# Design review: a minibinder against a YciI family protein

The surface this binder covers is mostly helical. It belongs to a YciI family protein from Micrococcales and presents a nonpolar patch of proline, alanine and leucine, bordered by charged and polar side chains. All structures here are models, and every effect on binding is computed from them rather than measured.

Target sequence: MSLFTVTYRYTPGSGAGRDEHRPAHLAFLQRLFDEGRLVVSGPTDATGPEPGALLVVRGDSVDDVDATMAGDPFARQGYVERTTRSWAPKFGAARLAETVVETVQTGSAAAR

Starting binder, 80 residues: MILSEEDRARLRELIRKMKDAYDRGDREAFARSRRELFDYIADLMDKYPDLEEQRQYGRELMALFKEAGVVPSETLYNPP

Modelled complex:
Amino acid sequence: MSLFTVTYRYTPGSGAGRDEHRPAHLAFLQRLFDEGRLVVSGPTDATGPEPGALLVVRGDSVDDVDATMAGDPFARQGYVERTTRSWAPKFGAARLAETVVETVQTGSAAAR
Amino acid sequence: MILSEEDRARLRELIRKMKDAYDRGDREAFARSRRELFDYIADLMDKYPDLEEQRQYGRELMALFKEAGVVPSETLYNPP
């Protein structure tokens, strides 16, 4: 599996809908994180004119990651325009690799 | 309503448990109860794969958070 960046640009006027679906959205992200597929995520420009998010996701291809992210309640309800790109980290790659391995091992033990 | 009586009862219990931990400032109990709640929510999402079902599920789920006095955007954070 490789790494991908997913950027969200929230559809204008979607704030109320995102609030309504936020519990399901966060549960979706938590499951991906526990499975070792979500490496990190967070809001971008939260107080700015174009709020969104950046997510780093592990997968097999752009299409695989796109299919995964299509299951996000925010995506299903039409609240995001997302872009998925392959990502090859250079500076900090070893640190990121350590975090992903640790998360997968912890997630596997918790699933018992 | 798309949530069964059993699922609604379980969700109420999980939300209350999380809110109680939050209100007393117990960060470790909050983290554990929030994870338990999110696992249950995610499992339920698998039951309702149709778009219209998920819209109704989202509305019913949010109503339970409101009933418990929990504002998701204030209490629930994105995972690390």

Each step makes one or two swaps in the parent, the best binder so far, and is judged against it. Swaps carry forward only when the variant ranks higher.

## 1. F38Y and F65V

Binder F38, on helix 2, rests against target L26, A27 and Q30, while F65, on helix 3, covers target P23. The double swap ranks lower. Y38 keeps the same partners, but V65 hardly reaches P23, and binder P72 loses it too. Poorer coverage of that proline is a plausible cause, though the added hydroxyl at 38 may contribute.

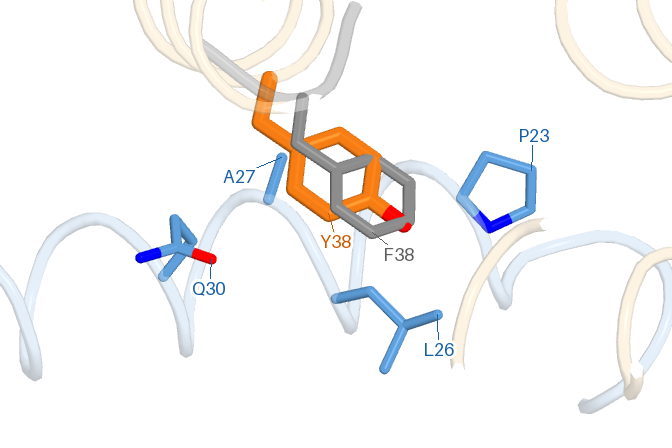
F38Y beside target P23, L26, A27 and Q30, with the old side chain gray, the new one orange and target residues blue. Only one of the repeated predictions is pictured each time, with dashes for its possible hydrogen bonds; the text goes by what most predictions agree on, which may be fewer bonds.

## 2. D43N and D46S

On binder helix 2, D43 grazes target R31 and D46 forms a salt bridge with it. Replacing both is predicted to be neutral. S46 lets go of R31, but N43 hydrogen-bonds to it and binder D39 takes up a salt bridge, which may offset the loss.

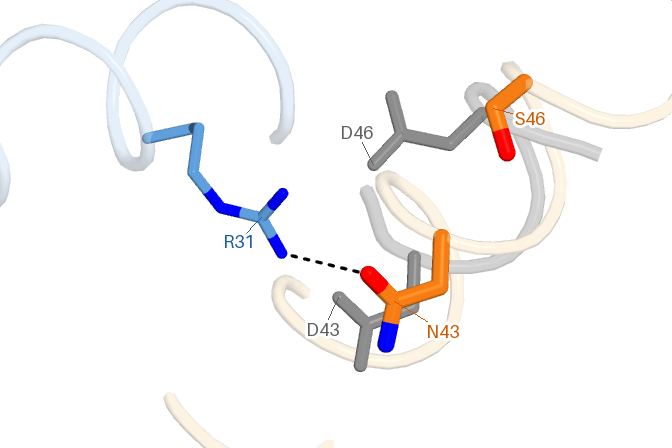
D43N and D46S with target R31.

## 3. L76A

L76, on binder helix 4, lies against target L26. With alanine there, predicted affinity is about unchanged. A76 makes no lasting contact, and binder D39 gains a backbone hydrogen bond with target R31. The leucine's packing appears dispensable in this parent.

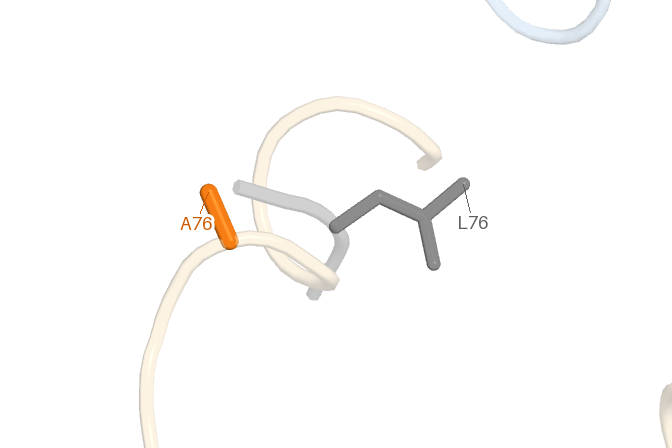
L76A, with the old binder overlaid on the new pose and no target residue near enough to draw.

## 4. F30W and Y77T

Neither binder F30, on helix 2, nor Y77, on helix 4, holds a steady contact with the target. The variant is predicted to bind more tightly and becomes the parent. W30 stays off the interface, while T77 settles against target L26 and R112. The smaller threonine may fit where tyrosine does not, but an indirect effect of W30 cannot be excluded.

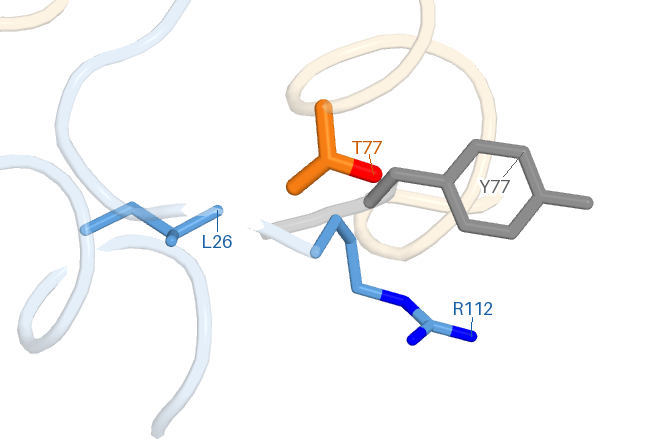
Y77T with target L26 and R112.

## 5. M45Y and L61M

In this parent, M45 on helix 2 contacts target A24 and F28, and L61 on helix 3 touches target P23. Predicted affinity falls. M61 still meets P23, whereas Y45 keeps A24 but trades F28 for target P73. A rigid ring may suit this spot less than flexible methionine, although either swap could be responsible.

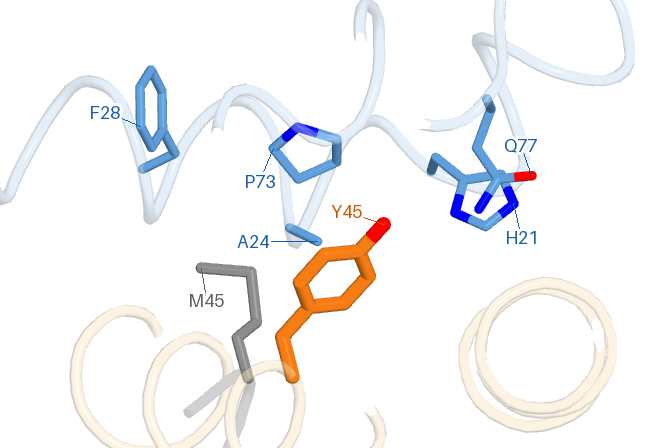
M45Y among target H21, A24, F28, P73 and Q77.

## 6. Y48E and G58W

Binder Y48 sits in a loop with no stable target partner, and G58, on helix 3, just brushes target E20 and H21. The pair is predicted to be deleterious. E48 remains unengaged, and W58 presses against target H21 and A24. Meanwhile binder Q54 loses its hydrogen bond to target R76, and L61 leaves target P23. The bulky indole may gain its contacts by displacing neighbors.

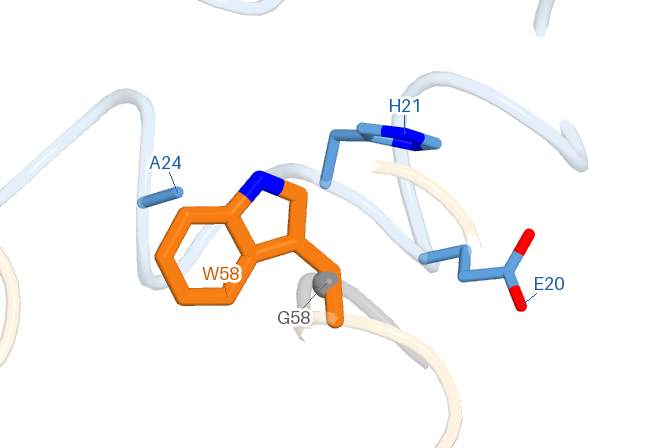
G58W with target E20, H21 and A24.

## 7. A42P and M62R

Binder A42, on helix 2, makes a backbone hydrogen bond with target R31, and M62, on helix 3, lies across target E20 and P23. This variant ranks far lower. P42 touches target A27, R62 shifts to target D19 and E20, and binder I41 and M45 lose target A27 and A24, respectively. Proline lacks the amide hydrogen a helix needs and probably distorts helix 2, while arginine may add a cost by leaving P23.

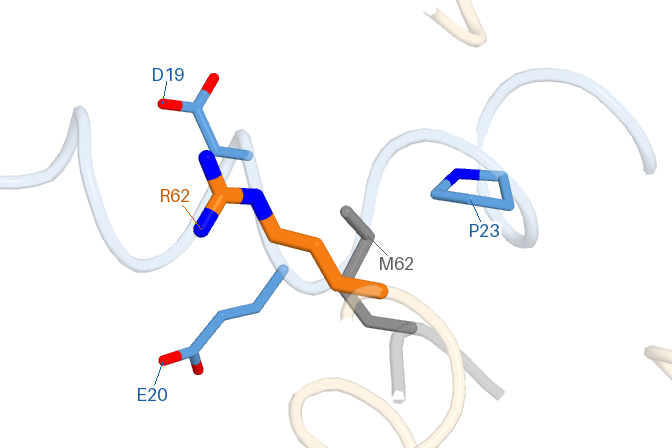
M62R with target D19, E20 and P23.

## 8. R35K

Binder R35, on helix 2, pairs with target D34 in the starting design but has no steady partner in the current parent. Lysine is predicted to bind better, and the swap joins F30W and Y77T in the parent. K35 forms a salt bridge with D34, a likely source of the gain. Elsewhere, binder L61 picks up target A24 and L76 releases target P23.

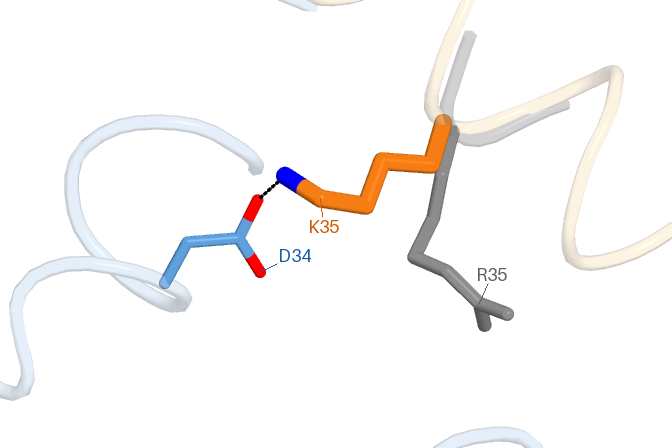
R35K with target D34.

## 9. R27W and F65M

R27, on binder helix 2, makes no consistent contact, while F65 sits on target P23. Together the swaps are predicted to weaken binding. W27 finds no partner, M65 still touches P23, and binder L61 loses target A24. Aromatic rings stack well on proline, so losing the ring is a reasonable suspect, though it is not tested alone.

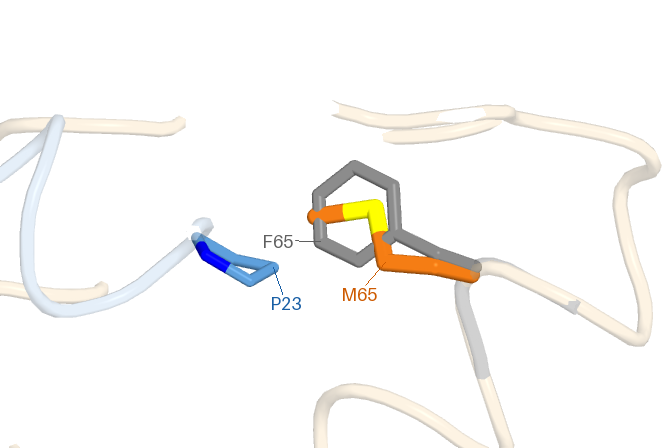
F65M with target P23.

## 10. R27L

Binder R27, which lacks a regular target partner, now changes by itself. The variant ranks about level with the parent, which is retained. L27 is equally unengaged. The charge here seems unimportant, which points toward F65M in step 9, although tryptophan need not behave like leucine.

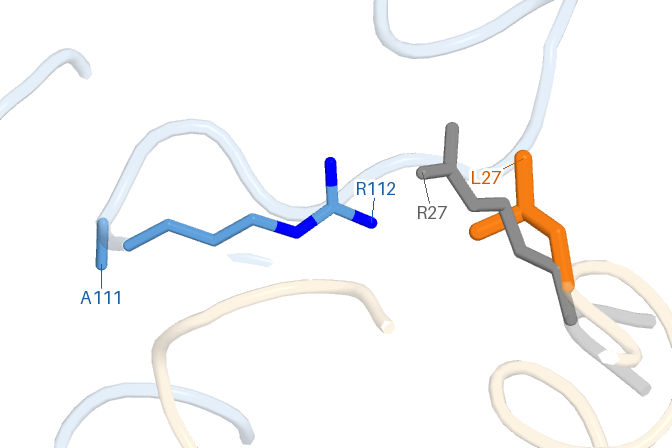
R27L with target A111 and R112.

## 11. R55Q and M62R

On binder helix 3, R55 lies against target Q77 and hydrogen-bonds to it, and M62 spans target E20 and P23. The design is predicted to bind more weakly. Q55 keeps only the hydrogen bond, and R62 only E20. Binder M45 also loses target F28, and L61 loses target A24. As in step 7, arginine leaves P23, suggesting that a charged chain is a poor substitute for methionine.

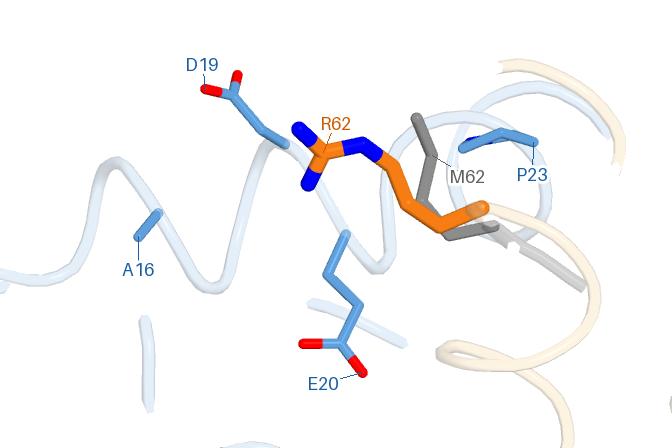
M62R with target A16, D19, E20 and P23.

## 12. R27M and M62K

Binder R27 is outside the contact surface, and M62 touches target E20 and P23. Predicted affinity drops. M27 adds no contact, K62 holds E20 but not P23, and binder L61 slips off target A24. Since position 27 tolerates leucine, the lysine is the likelier cause. A positive charge near E20 apparently does not repay the lost nonpolar packing.

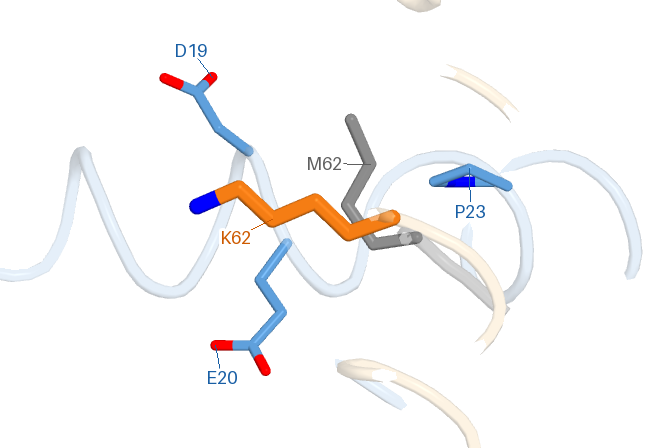
M62K with target D19, E20 and P23.

## 13. F38L and M45Y

Binder F38 covers target L26, A27 and Q30, and M45 meets target A24 and F28. The combination ranks lower. L38 retains the phenylalanine's partners, while Y45 again exchanges F28 for target P73, and binder L61 loses A24. The resemblance to step 5 casts suspicion on the tyrosine without isolating it.

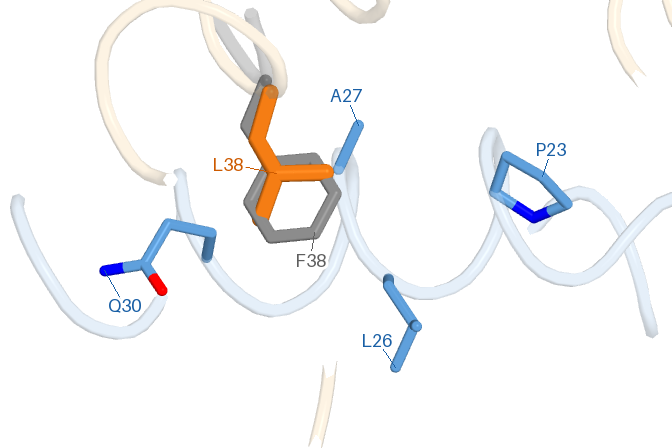
F38L with target P23, L26, A27 and Q30.

## 14. K35R and M62R

Binder K35 makes the salt bridge to target D34, and M62 rests on target E20 and P23. Predicted affinity falls sharply. R35 keeps the bridge and adds target Q30, but R62 and binder L61 both lose P23. L61 also leaves target A24, and M45 leaves target F28. Erosion of this nonpolar center is the likely cost. Because arginine can also reach D34, the bridge alone may not explain step 8.

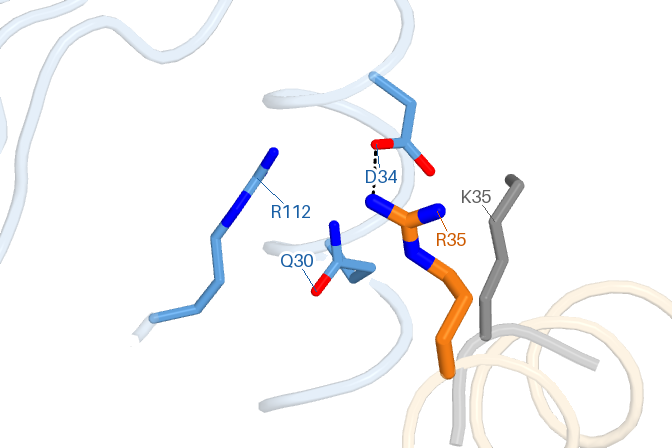
K35R with target Q30, D34 and R112.

## 15. D46L and F65Y

Binder D46 pairs with target R31, and F65 lies over target P23. The variant is predicted to bind far worse. L46 gives up the salt bridge, while Y65 stays on P23. Binder D39 gains a backbone hydrogen bond with R31, but unlike in step 2, no replacement salt bridge appears. An unpaired R31, a poorly accommodated hydroxyl at 65, or both could explain the drop.

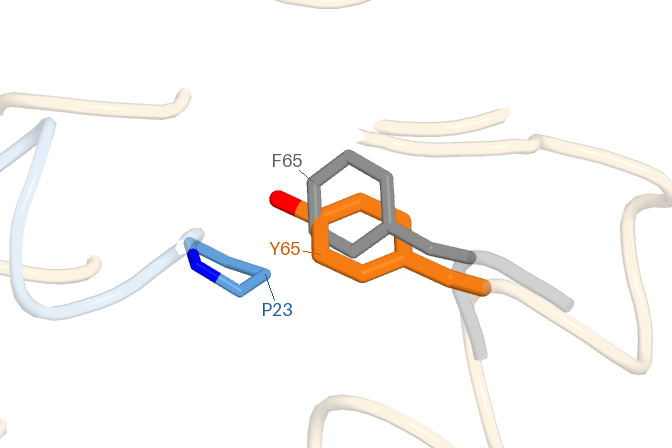
F65Y with target P23.

## 16. R27E and L51P

Binder R27 has no lasting contact, and L51, near the start of helix 3, leans on target R76. These swaps rank below the parent. E27 engages nothing, and P51 only skims target R76 and Q77. Proline probably supplies too little side chain to pack along the arginine, though the charge reversal at 27 may also matter.

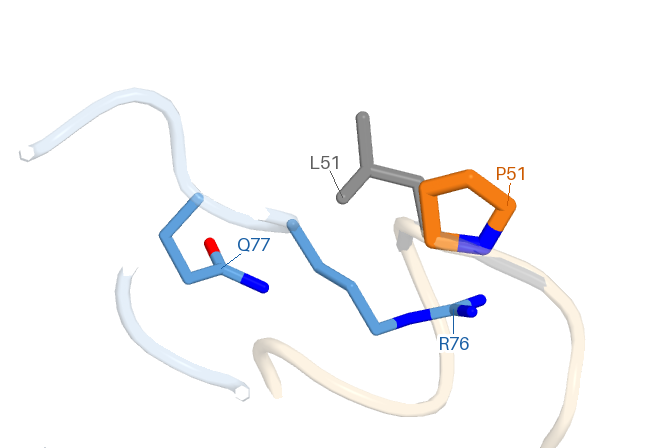
L51P with target R76 and Q77.

## 17. M45Y

Binder M45, in contact with target A24 and F28, is the only residue changed. The swap is predicted to be deleterious. Y45 once more touches target A24 and P73 and loses F28. Tyrosine therefore carries a cost of its own, probably from its shape or polarity, and could account for steps 5 and 13.

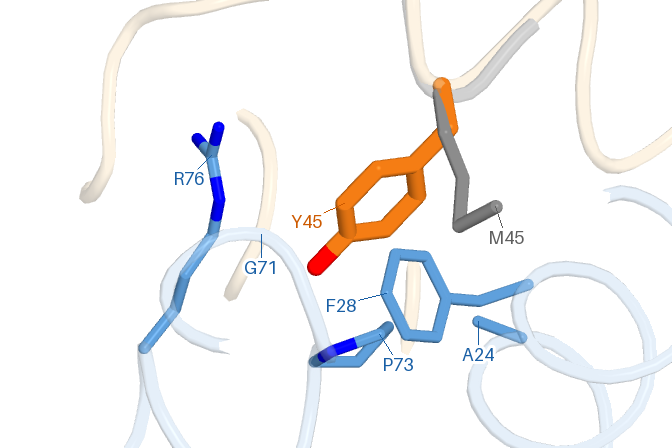
M45Y among target A24, F28, G71, P73 and R76.

## 18. F38L and Y57L

Binder F38 sits against target L26, A27 and Q30, while Y57, on helix 3, has no steady partner on the target. Predicted affinity rises, and both swaps are kept. L38 holds the same contacts, and L57 stays off the interface. Binder K35, I41 and S73 gain target Q30, P23 and R22, respectively, while binder M45, R59 and L61 lose target F28, E20 and P23. A smaller residue at 38 may let helix 2 settle differently, but these mixed changes do not show which swap helps.

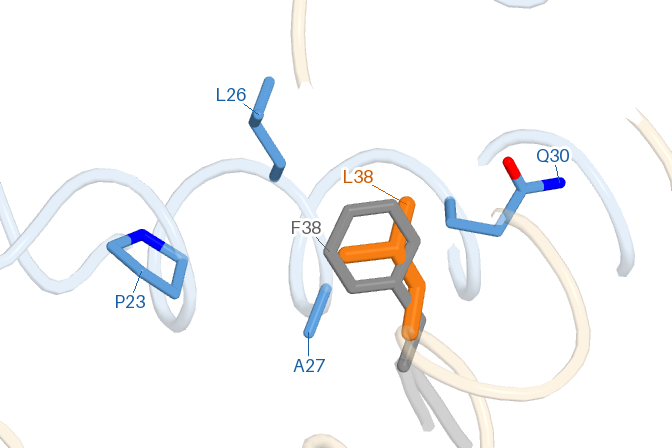
F38L against target P23, L26, A27 and Q30.

## The resulting design

The best design is the variant from step 18, carrying F30W, R35K, F38L, Y57L and Y77T. It ranks far higher than the start, and its interface is modeled with confidence.

Final sequence: MILSEEDRARLRELIRKMKDAYDRGDREAWARSRKELLDYIADLMDKYPDLEEQRQLGRELMALFKEAGVVPSETLTNPP

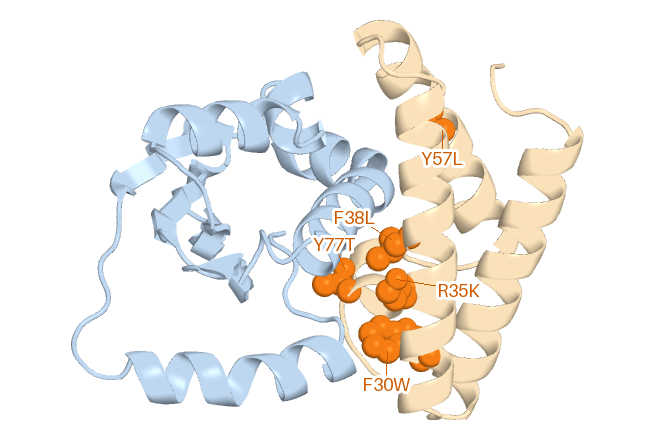
The whole final complex, with the target pale blue, the binder pale orange and side chains that differ from the start as orange spheres.

## What this target wants from a binder

The predictions favor nonpolar cover for target P23, A24, L26 and A27, supplied mainly by binder L38, I41, M45 and F65. Methionine is preferred to tyrosine at 45, a comparison made in isolation. Paired swaps support leucine at 38 (with L57), threonine at 77 (with W30), phenylalanine at 65 and methionine at 62, although M62 touches only target E20 in the final model.

Around that patch, the models favor complementary polar groups: lysine at 35 for target D34, and an acidic partner for target R31, provided by binder D43 and D46. Binder P49, L51 and Q54 hold target R76, and R55 hydrogen-bonds to target Q77. Binder positions 27 and 76 each tolerate the swap tested there alone.

Lower-ranked variants argue against tyrosine at 45 and, less directly, against a positive charge at 62, proline at 42 or 51, tryptophan at 58, and removing the salt bridge to target R31 without a replacement.